Mutating an antibody Fv against an NfeD-like domain

The surface covered by the binder was a patch of strands and adjoining loops on an NfeD-like C-terminal domain-containing protein from Mycobacteriales. All structures and binding effects described here were computed, not measured, and may be mistaken.

Target sequence: MTDPVQGLTGTISTPIRGAGALGEVLVAIRGGTELYIARATEPIEVGATVLIVAVHPGRIVDVVPWIPLTSE

Starting Fv: VH: QVQLVESGPEMRKPGESLKISCKTSGYSSKYLTIAWVRQLPGKGLQWMGIIIFIIRLARYHPSVQGHVTMSTDSSLTTAYLQWSSLKASDTGIYYCARVVRGDGDHHVFDSWGQGTLVTVSS VL: DIQLTQSPDSLAVSLGERATINCKSSQSLVHFLFNKNNLAWYQHKSGQPPKLLFFWASNRVSGVSDRFSGSGSGTDFTLTIDNLQAEDVALYYCQHEFNFEFNFGQGTKLEIK

The two are predicted to dock like this:
Amino acid sequence: MTDPVQGLTGTISTPIRGAGALGEVLVAIRGGTELYIARATEPIEVGATVLIVAVHPGRIVDVVPWIPLTSE
Amino acid sequence: QVQLVESGPEMRKPGESLKISCKTSGYSSKYLTIAWVRQLPGKGLQWMGIIIFIIRLARYHPSVQGHVTMSTDSSLTTAYLQWSSLKASDTGIYYCARVVRGDGDHHVFDSWGQGTLVTVSS
Amino acid sequence: DIQLTQSPDSLAVSLGERATINCKSSQSLVHFLFNKNNLAWYQHKSGQPPKLLFFWASNRVSGVSDRFSGSGSGTDFTLTIDNLQAEDVALYYCQHEFNFEFNFGQGTKLEIK
């Protein structure tokens, strides 16, 4: 099973201010934590959990917000 | 409310193909991740894998890798579980479940389909 | 790989009494980043889909009776059902998750004595 970060979740450590802005995401992988440069189409605040949907050269990932447990 | 409705019971012979479905309702679903969980006769629950809708990426438990395929439709509203060649040992109940995160980075199955009975016998 | 072993495999408990179900993991389930235990509990009644009871070992899901409690840390976890009711007859499963890889314990069957 190949382990690219695509499809993993991570925690935003530097906020993404919006489309065209860069932030950072921490990913638990390979028994440790790795930091990636993060892009999104919408603002995402520090501490949010995100899904990694694409991986690019230079340790850059595209992320989307991850869905929290929904109350009824 | 999110609901998951699975396709009906199936009867097949070994070697036949089968595709069962799990339709999500009431929400445009590109952010959904759906797990498949089975219960074989006399056994407990076994996680089989997930399908991450937005990137169409499946991840499998090693025990079913290469035996099943998990996918989603073009509108990202239905998850599929598919066999190209069923075995008698595939007989069991197959559940789909929505994967959500609890608090922080802990993923759980909060909503479940009703289960699909698959019977494979000669 | 992390293995979850539940004990006992089955138990019978009188109505109104306390049922205790244990789950032991082969490794610590403490999430290295969040410092919480990455364990869930599910109830599976005959003829119904499974139902989530707890996440992070002890966080009760909305709608789950306060007769149920989850506890434990590291490798040893407990699901406790106080004032046992007939409706609690079910299989109970612990589950571990990390990076979308899920493992269930083998299950514990709870019956009325």
């Amino acid at each position: 099973m190949t382990d690219p970060v695509q499809g993993l979740t991570g925690t935003i450590s530097t906020p993404i201010r919006g489309a065209g802005a860069l932030g950072e995401v921490l990913v638990a992988i390979r028994g440790g934590t790795e930091l990636y440069i993060a892009r999104a189409t919408e603002p995402i605040e520090v501490g949010a959990t995100v899904l990694i949907v694409a991986v690019h050269p230079g340790r850059i990932v595209d992320v989307v917000p991850w869905i929290p447990l929904t109350s009824e | 409310q999110v609901q998951l409705v699975e396709s009906g019971p199936e009867m097949r012979k070994p070697g036949e193909s089968l595709k069962i479905s799990c339709k999500t309702s009431g929400y445009s679903s590109k952010y959904l991740t759906i797990a498949w969980v089975r219960q074989l006769p006399g056994k407990g629950l076994q996680w089989m894998g997930i399908i991450i809708f937005i990137i169409r990426l499946a991840r499998y438990h090693p025990s079913v890798q290469g035996h099943v395929t998990m996918s989603t439709d073009s509108s990202l509203t239905t998850a599929y579980l598919q066999w190209s060649s069923l075995k008698a040992s595939d007989t069991g109940i197959y559940y789909c479940a929505r994967v959500v995160r609890g608090d922080g980075d802990h993923h759980v199955f909060d909503s479940w389909g009703q289960g699909t009975l698959v019977t494979v016998s000669s | 790989d992390i293995q979850l072993t539940q004990s006992p495999d089955s138990l019978a408990v009188s109505l109104g009494e306390r049922a205790t179900i244990n789950c032991k993991s082969s490794q610590s389930l403490v999430h290295f980043l969040f410092n919480k235990n990455n364990l869930a509990w599910y109830q599976h009644k005959s003829g119904q889909p499974p139902k989530l009871l707890f996440f992070w070992a002890s966080n009760r899901v909305s709608g789950v009776s306060d007769r149920f409690s989850g506890s434990g840390s590291g490798t040893d976890f407990t699901l406790t059902i106080d004032n046992l009711q007939a409706e609690d007859v079910a299989l109970y499963y612990c589950q571990h998750e990390f990076n979308f890889e899920f493992n269930f314990g083998q299950g514990t069957k709870l019956e009325i004595k």

H: and L: mark heavy- and light-chain residues, numbered sequentially along each chain, and unprefixed residues belong to the target. Each candidate was made from, and compared with, the reference, meaning the best design so far. The starting Fv could not be placed reliably on the target, so its contacts were unknown.

The first candidate changed R to V at position H:59, in CDR-H2. Predicted binding showed a loss relative to the reference. Valine gave up a long, charged hydrogen-bond donor, but with no dependable pose the cause could not be traced.

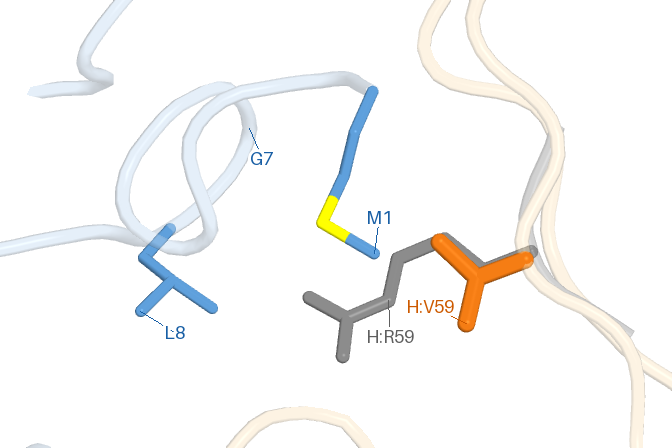
R to V at H:59 near M1, G7 and L8, with the old side chain gray, the new one orange and target residues blue. Each close-up shows one of several predicted models, with close polar atoms joined by dashes; only those that persist from model to model count as bonds in the text.

Next came F to Y at L:98 and E to P at L:101, both in CDR-L3. This binder was predicted to bind less avidly than the reference. Its placement remained uncertain, and the two effects could not be separated here.

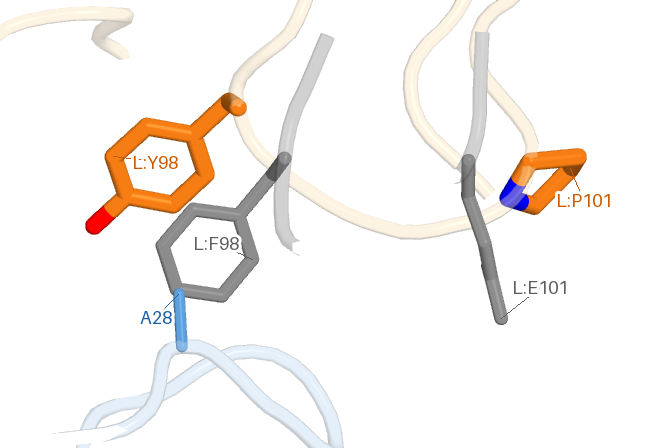
F to Y at L:98 and E to P at L:101 near A28, with the old binder laid onto the new pose.

R to P at H:101, in CDR-H3, was paired with F to L at L:100. Together they left predicted affinity about where it was, and the reference stayed. A pose did emerge, with H:P101 against T49, W66, I67 and P68 and a main-chain hydrogen bond to L69, while L:L100 grazed G7, L8 and T9.

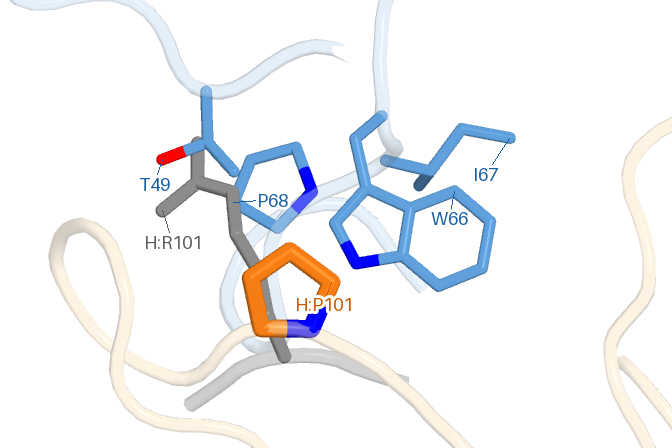
R to P at H:101 with T49, W66, I67 and P68.

Another candidate combined Y to D at H:31, in CDR-H1, with N to V at L:99. Modelled engagement of the target waned. Again there was no trustworthy pose to explain why.

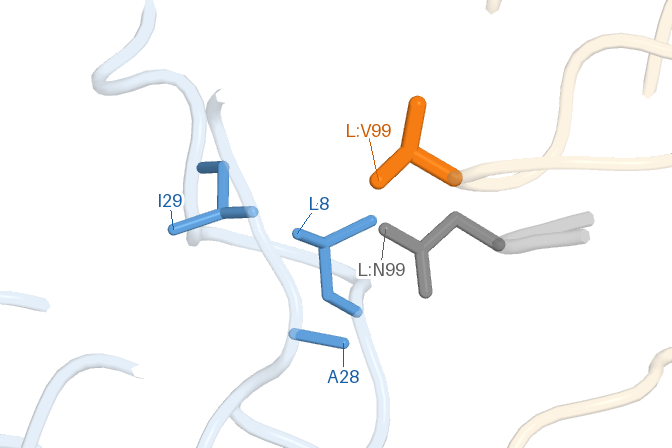
N to V at L:99 with L8, A28 and I29.

F to Y at L:98 was then tried alone. The binder was expected to bind more tightly, and it became the reference. In a now well-defined complex, L:Y98 lay against A28, I29 and G31 and hydrogen-bonded to the backbone of I29, G31 and G32. The added hydroxyl probably anchored the ring at this glycine-rich turn, where the main chain is accessible. By comparison, proline at L:101 appeared to have spoiled the earlier pair.

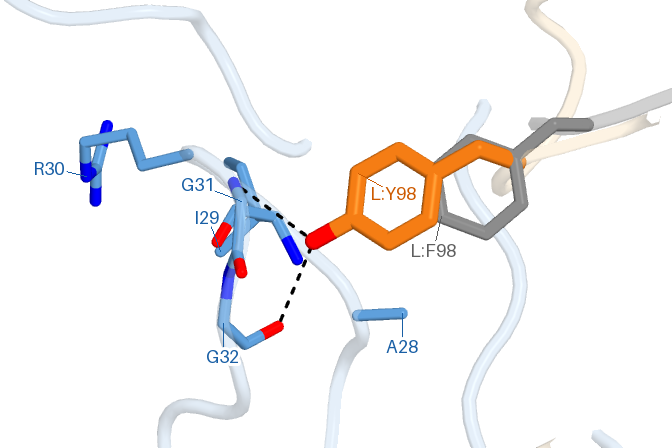
F to Y at L:98 with the target stretch from A28 to G32.

R to P at H:101 returned on its own. The arginine had rested on T49, W66 and P68, hydrogen-bonding to T49 and the W66 backbone. Against the reference, predicted binding was essentially unchanged, and the mutation was not kept. Proline sat on W66, I67 and P68, H:D105 reached T9 and T49, and L:N99 lost its packing on T9. The new packing may have offset the lost hydrogen bonds.

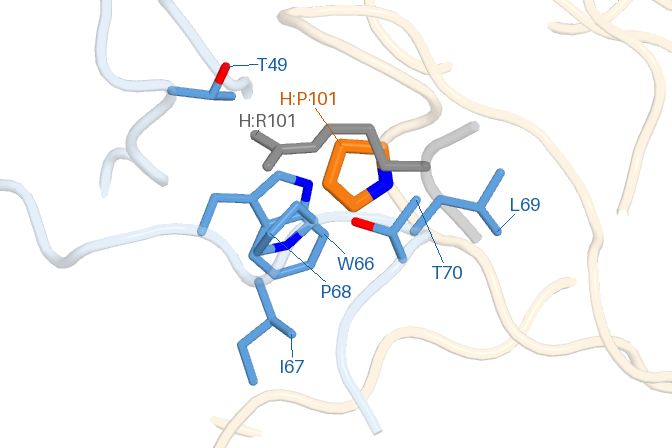
R to P at H:101 with T49 and the stretch from W66 to T70.

I to Q at H:55 replaced a CDR-H2 side chain that lay against V53. The computed result was a large loss of binding. The pose became unreliable, suggesting that this hydrophobic contact helped seat the antibody and that a polar amide was a poor substitute.

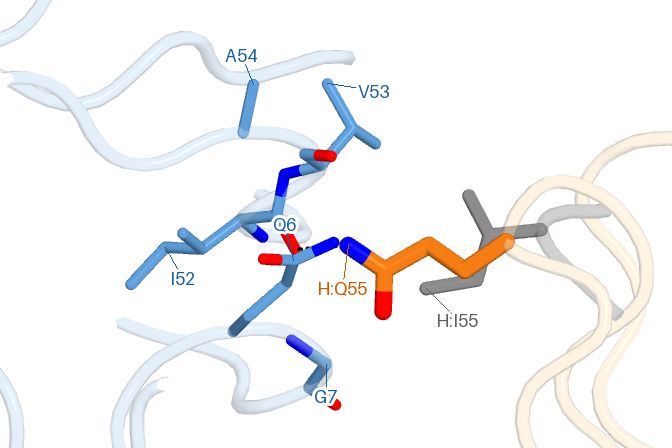
I to Q at H:55 with V53 and its neighbours Q6, G7, I52 and A54.

R to S at H:98 shortened a residue at the base of CDR-H3 that only brushed L69. The variant was predicted to bind less avidly, and it had no dependable pose. So slight a contact hardly explained this; the arginine may have supported the loop's shape.

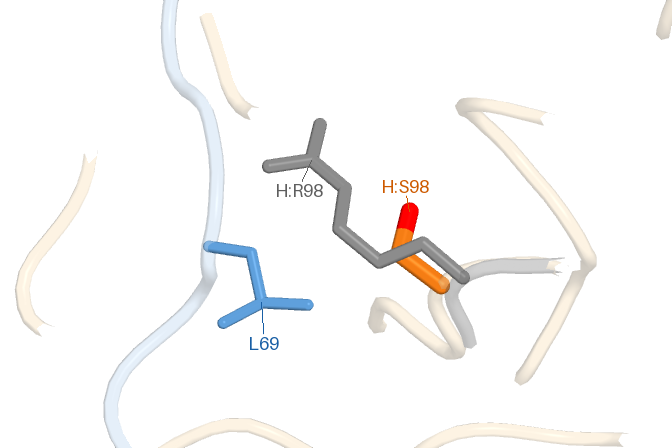
R to S at H:98 near L69.

F to D at L:32, in CDR-L1, removed a ring resting on L26 and T33. Predicted affinity weakened, and the binder could no longer be placed with confidence. A small carboxylate was presumably ill suited to covering leucine and the threonine methyl group.

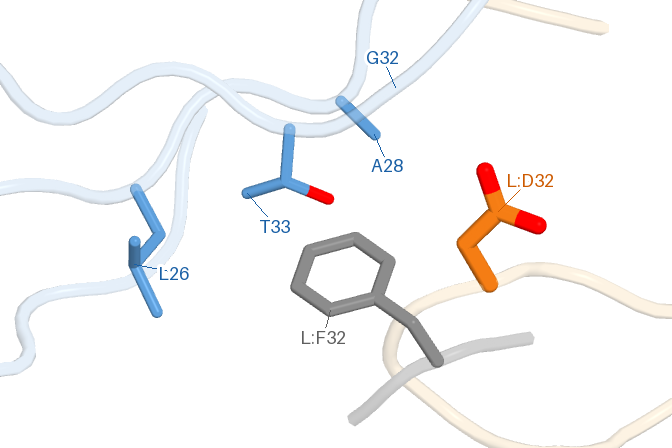
F to D at L:32 with L26, A28, G32 and T33.

G to P at H:102 came with Y to K at L:98. The glycine had no consistent contact, whereas the tyrosine held the turn from A28 to G32. Engagement fell in the prediction. Neither new residue made lasting contact. Losing the tyrosine was the likelier cause, though proline could also have constrained CDR-H3.

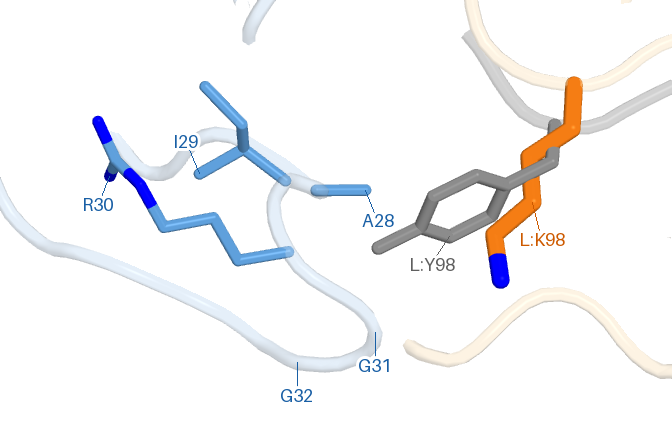
Y to K at L:98 with the stretch from A28 to G32.

G to D at H:104, where glycine skimmed T49, accompanied Y to V at L:98, at the same turn. The binder was expected to bind less tightly. H:D104 found no stable partner, and L:V98 only grazed A28. Valine lacked the reach and the hydroxyl to replace tyrosine, although the aspartate's share was unknown.

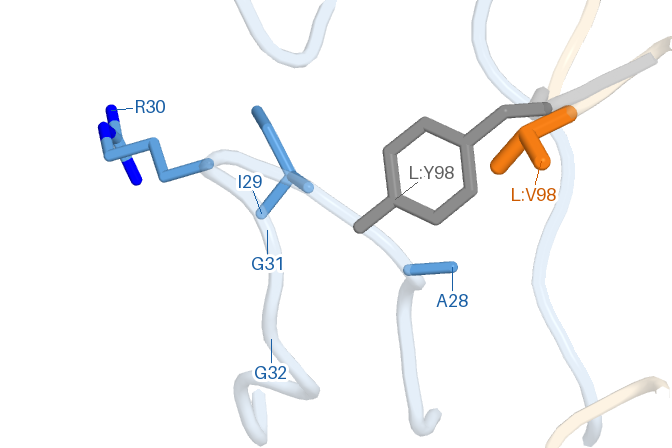
Y to V at L:98 with the stretch from A28 to G32.

Y to H at L:98 was combined with N to V at L:99. Beside the tyrosine's hold on the turn, the asparagine had contacted L8, T9 and A28, hydrogen-bonding to T9 and to the backbone of T9 and A28. The pair was predicted to make a poorer binder. L:H98 made no persistent contact, L:V99 kept only L8, and the pose shifted. H:Y31, H:T33 and H:I52 gained V64, W66 and L51 respectively, while H:L57 left Q6, H:R59 left L8, and H:R101 lost its bond to the W66 backbone. The new packing apparently could not replace the CDR-L3 hydrogen bonds.

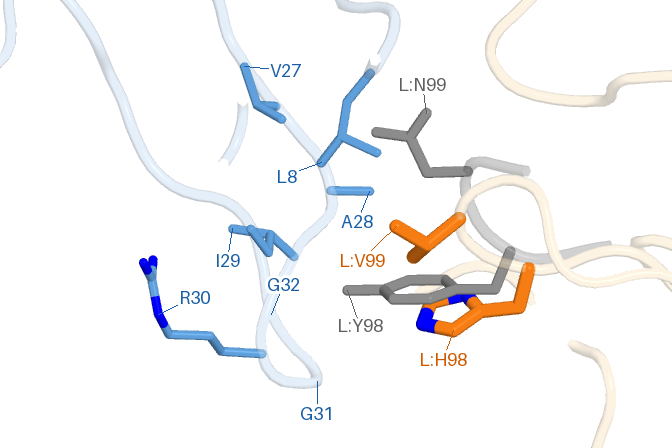
Y to H at L:98 and N to V at L:99 with L8 and the stretch from V27 to G32.

I to M at H:54 and F to H at L:34 changed residues that lightly touched L51, and T11 and T49, respectively. Computed binding showed a gain, and this became the reference. H:M54 settled onto L51 and V64, while L:H34 had no regular partner. Methionine's longer, flexible chain plausibly fitted the hydrophobic strand surface better, but neither mutation was tested alone.

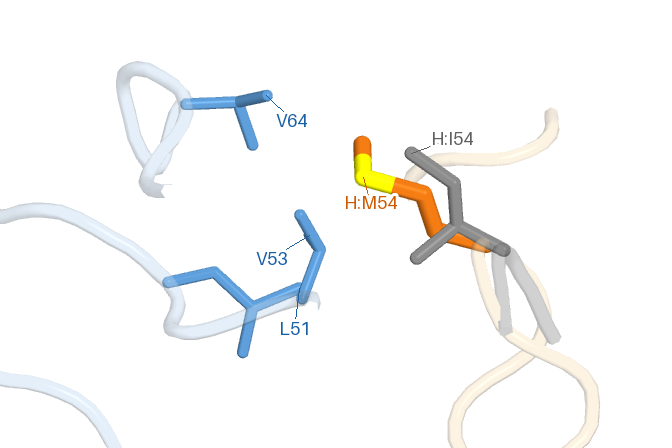
I to M at H:54 with L51, V53 and V64.

Y to V at L:98 reappeared with F to R at L:100. The tyrosine still gripped the turn, and the phenylalanine lay on G7, T9 and W66. This variant was predicted to bind less avidly. L:R100 contacted L8 and T9 and hydrogen-bonded to the G7 backbone, and H:R101 gained packing on W66. However, L:V98 held nothing consistently and L:N99 lost its packing on A28, again pointing to the missing tyrosine, with the lost phenylalanine possibly contributing.

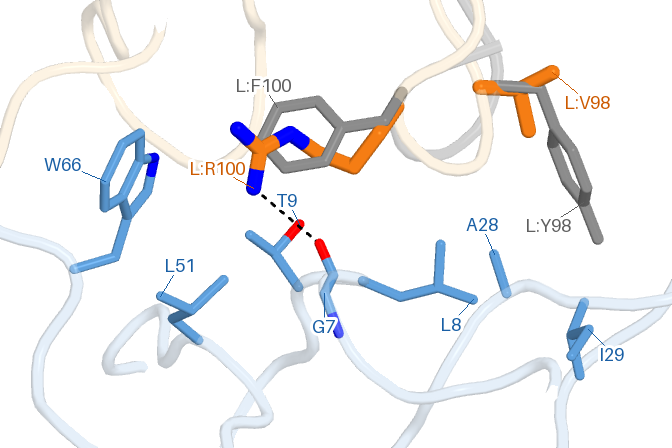
Y to V at L:98 and F to R at L:100 with G7, L8, T9, A28, I29, L51 and W66.

S to F at H:29, where serine brushed L69, was paired with G to M at H:102, which had no regular contact. Predicted affinity improved, and both were carried forward. Neither new side chain touched the target steadily. Instead, H:V100 met L69 as H:L32 left it, H:R101 packed against W66, and the H:G104 backbone hydrogen-bonded to T49. The benefit may have come indirectly, through resettled heavy-chain loops.

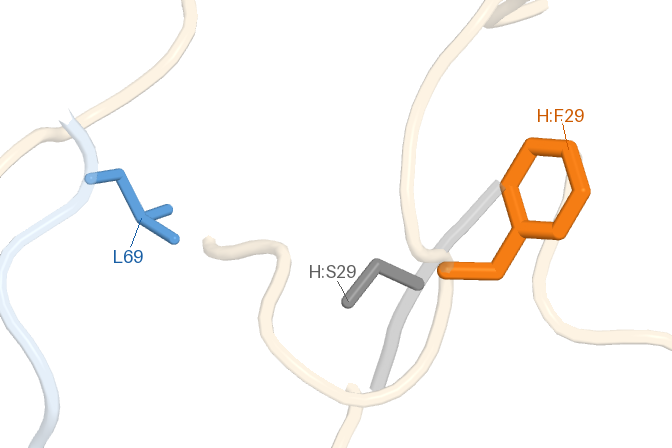
S to F at H:29 near L69.

T to V at H:33, at the edge of W66, came with N to S at L:38, which had no stable target contact. Modelled engagement intensified, and this candidate became the reference. H:V33 now packed against W66, while L:S38 still had no steady partner. Exchanging a hydroxyl for a methyl probably suited the indole ring, though the serine could have helped indirectly.

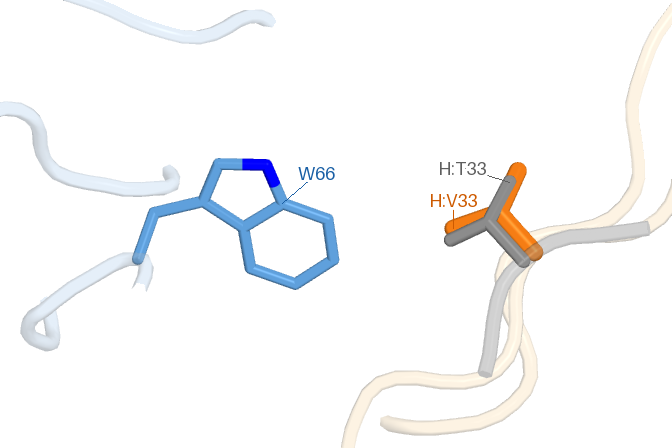
T to V at H:33 with W66.

That design was the best overall, with a confidently modelled interface and far better predicted binding than the start. It carried H:F29, H:V33, H:M54, H:M102, L:H34, L:S38 and L:Y98, and in this complex H:M102 reached T70.

Final Fv: VH: QVQLVESGPEMRKPGESLKISCKTSGYSFKYLVIAWVRQLPGKGLQWMGIIIFMIRLARYHPSVQGHVTMSTDSSLTTAYLQWSSLKASDTGIYYCARVVRMDGDHHVFDSWGQGTLVTVSS VL: DIQLTQSPDSLAVSLGERATINCKSSQSLVHFLHNKNSLAWYQHKSGQPPKLLFFWASNRVSGVSDRFSGSGSGTDFTLTIDNLQAEDVALYYCQHEYNFEFNFGQGTKLEIK

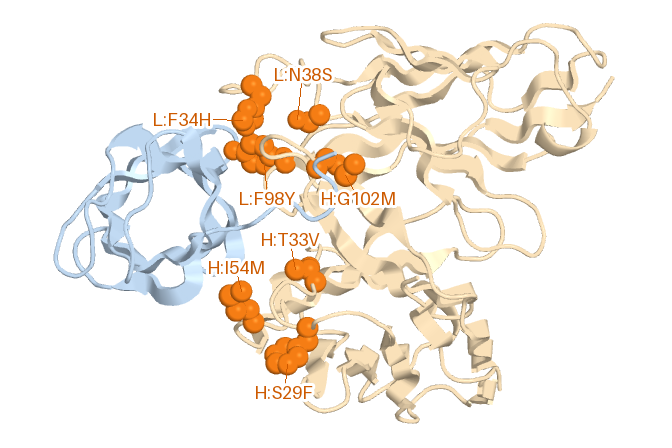
The whole final complex, with the target pale blue, the binder pale orange and side chains differing from the start as orange spheres.

For this target, the predictions favored tyrosine at L:98, bonded to the backbone of the I29 to G32 turn, with L:N99 beside it bonding to T9 and A28. They also favored hydrophobic cover: H:I55 on V53, H:M54 on V64, L:F32 on T33, and H:V33, H:Y31 and L:F100 around W66. H:R59 bonded to the P4 and Q6 backbone, and H:D105 and H:H107 to T9 and W66 respectively. H:101 accepted either arginine or proline against W66 and P68. The predictions argued against glutamine at H:55, aspartate at L:32, shortening H:R59 or H:R98, and proline at L:101. Every candidate that gave up L:Y98 also fared worse, though each carried a second mutation.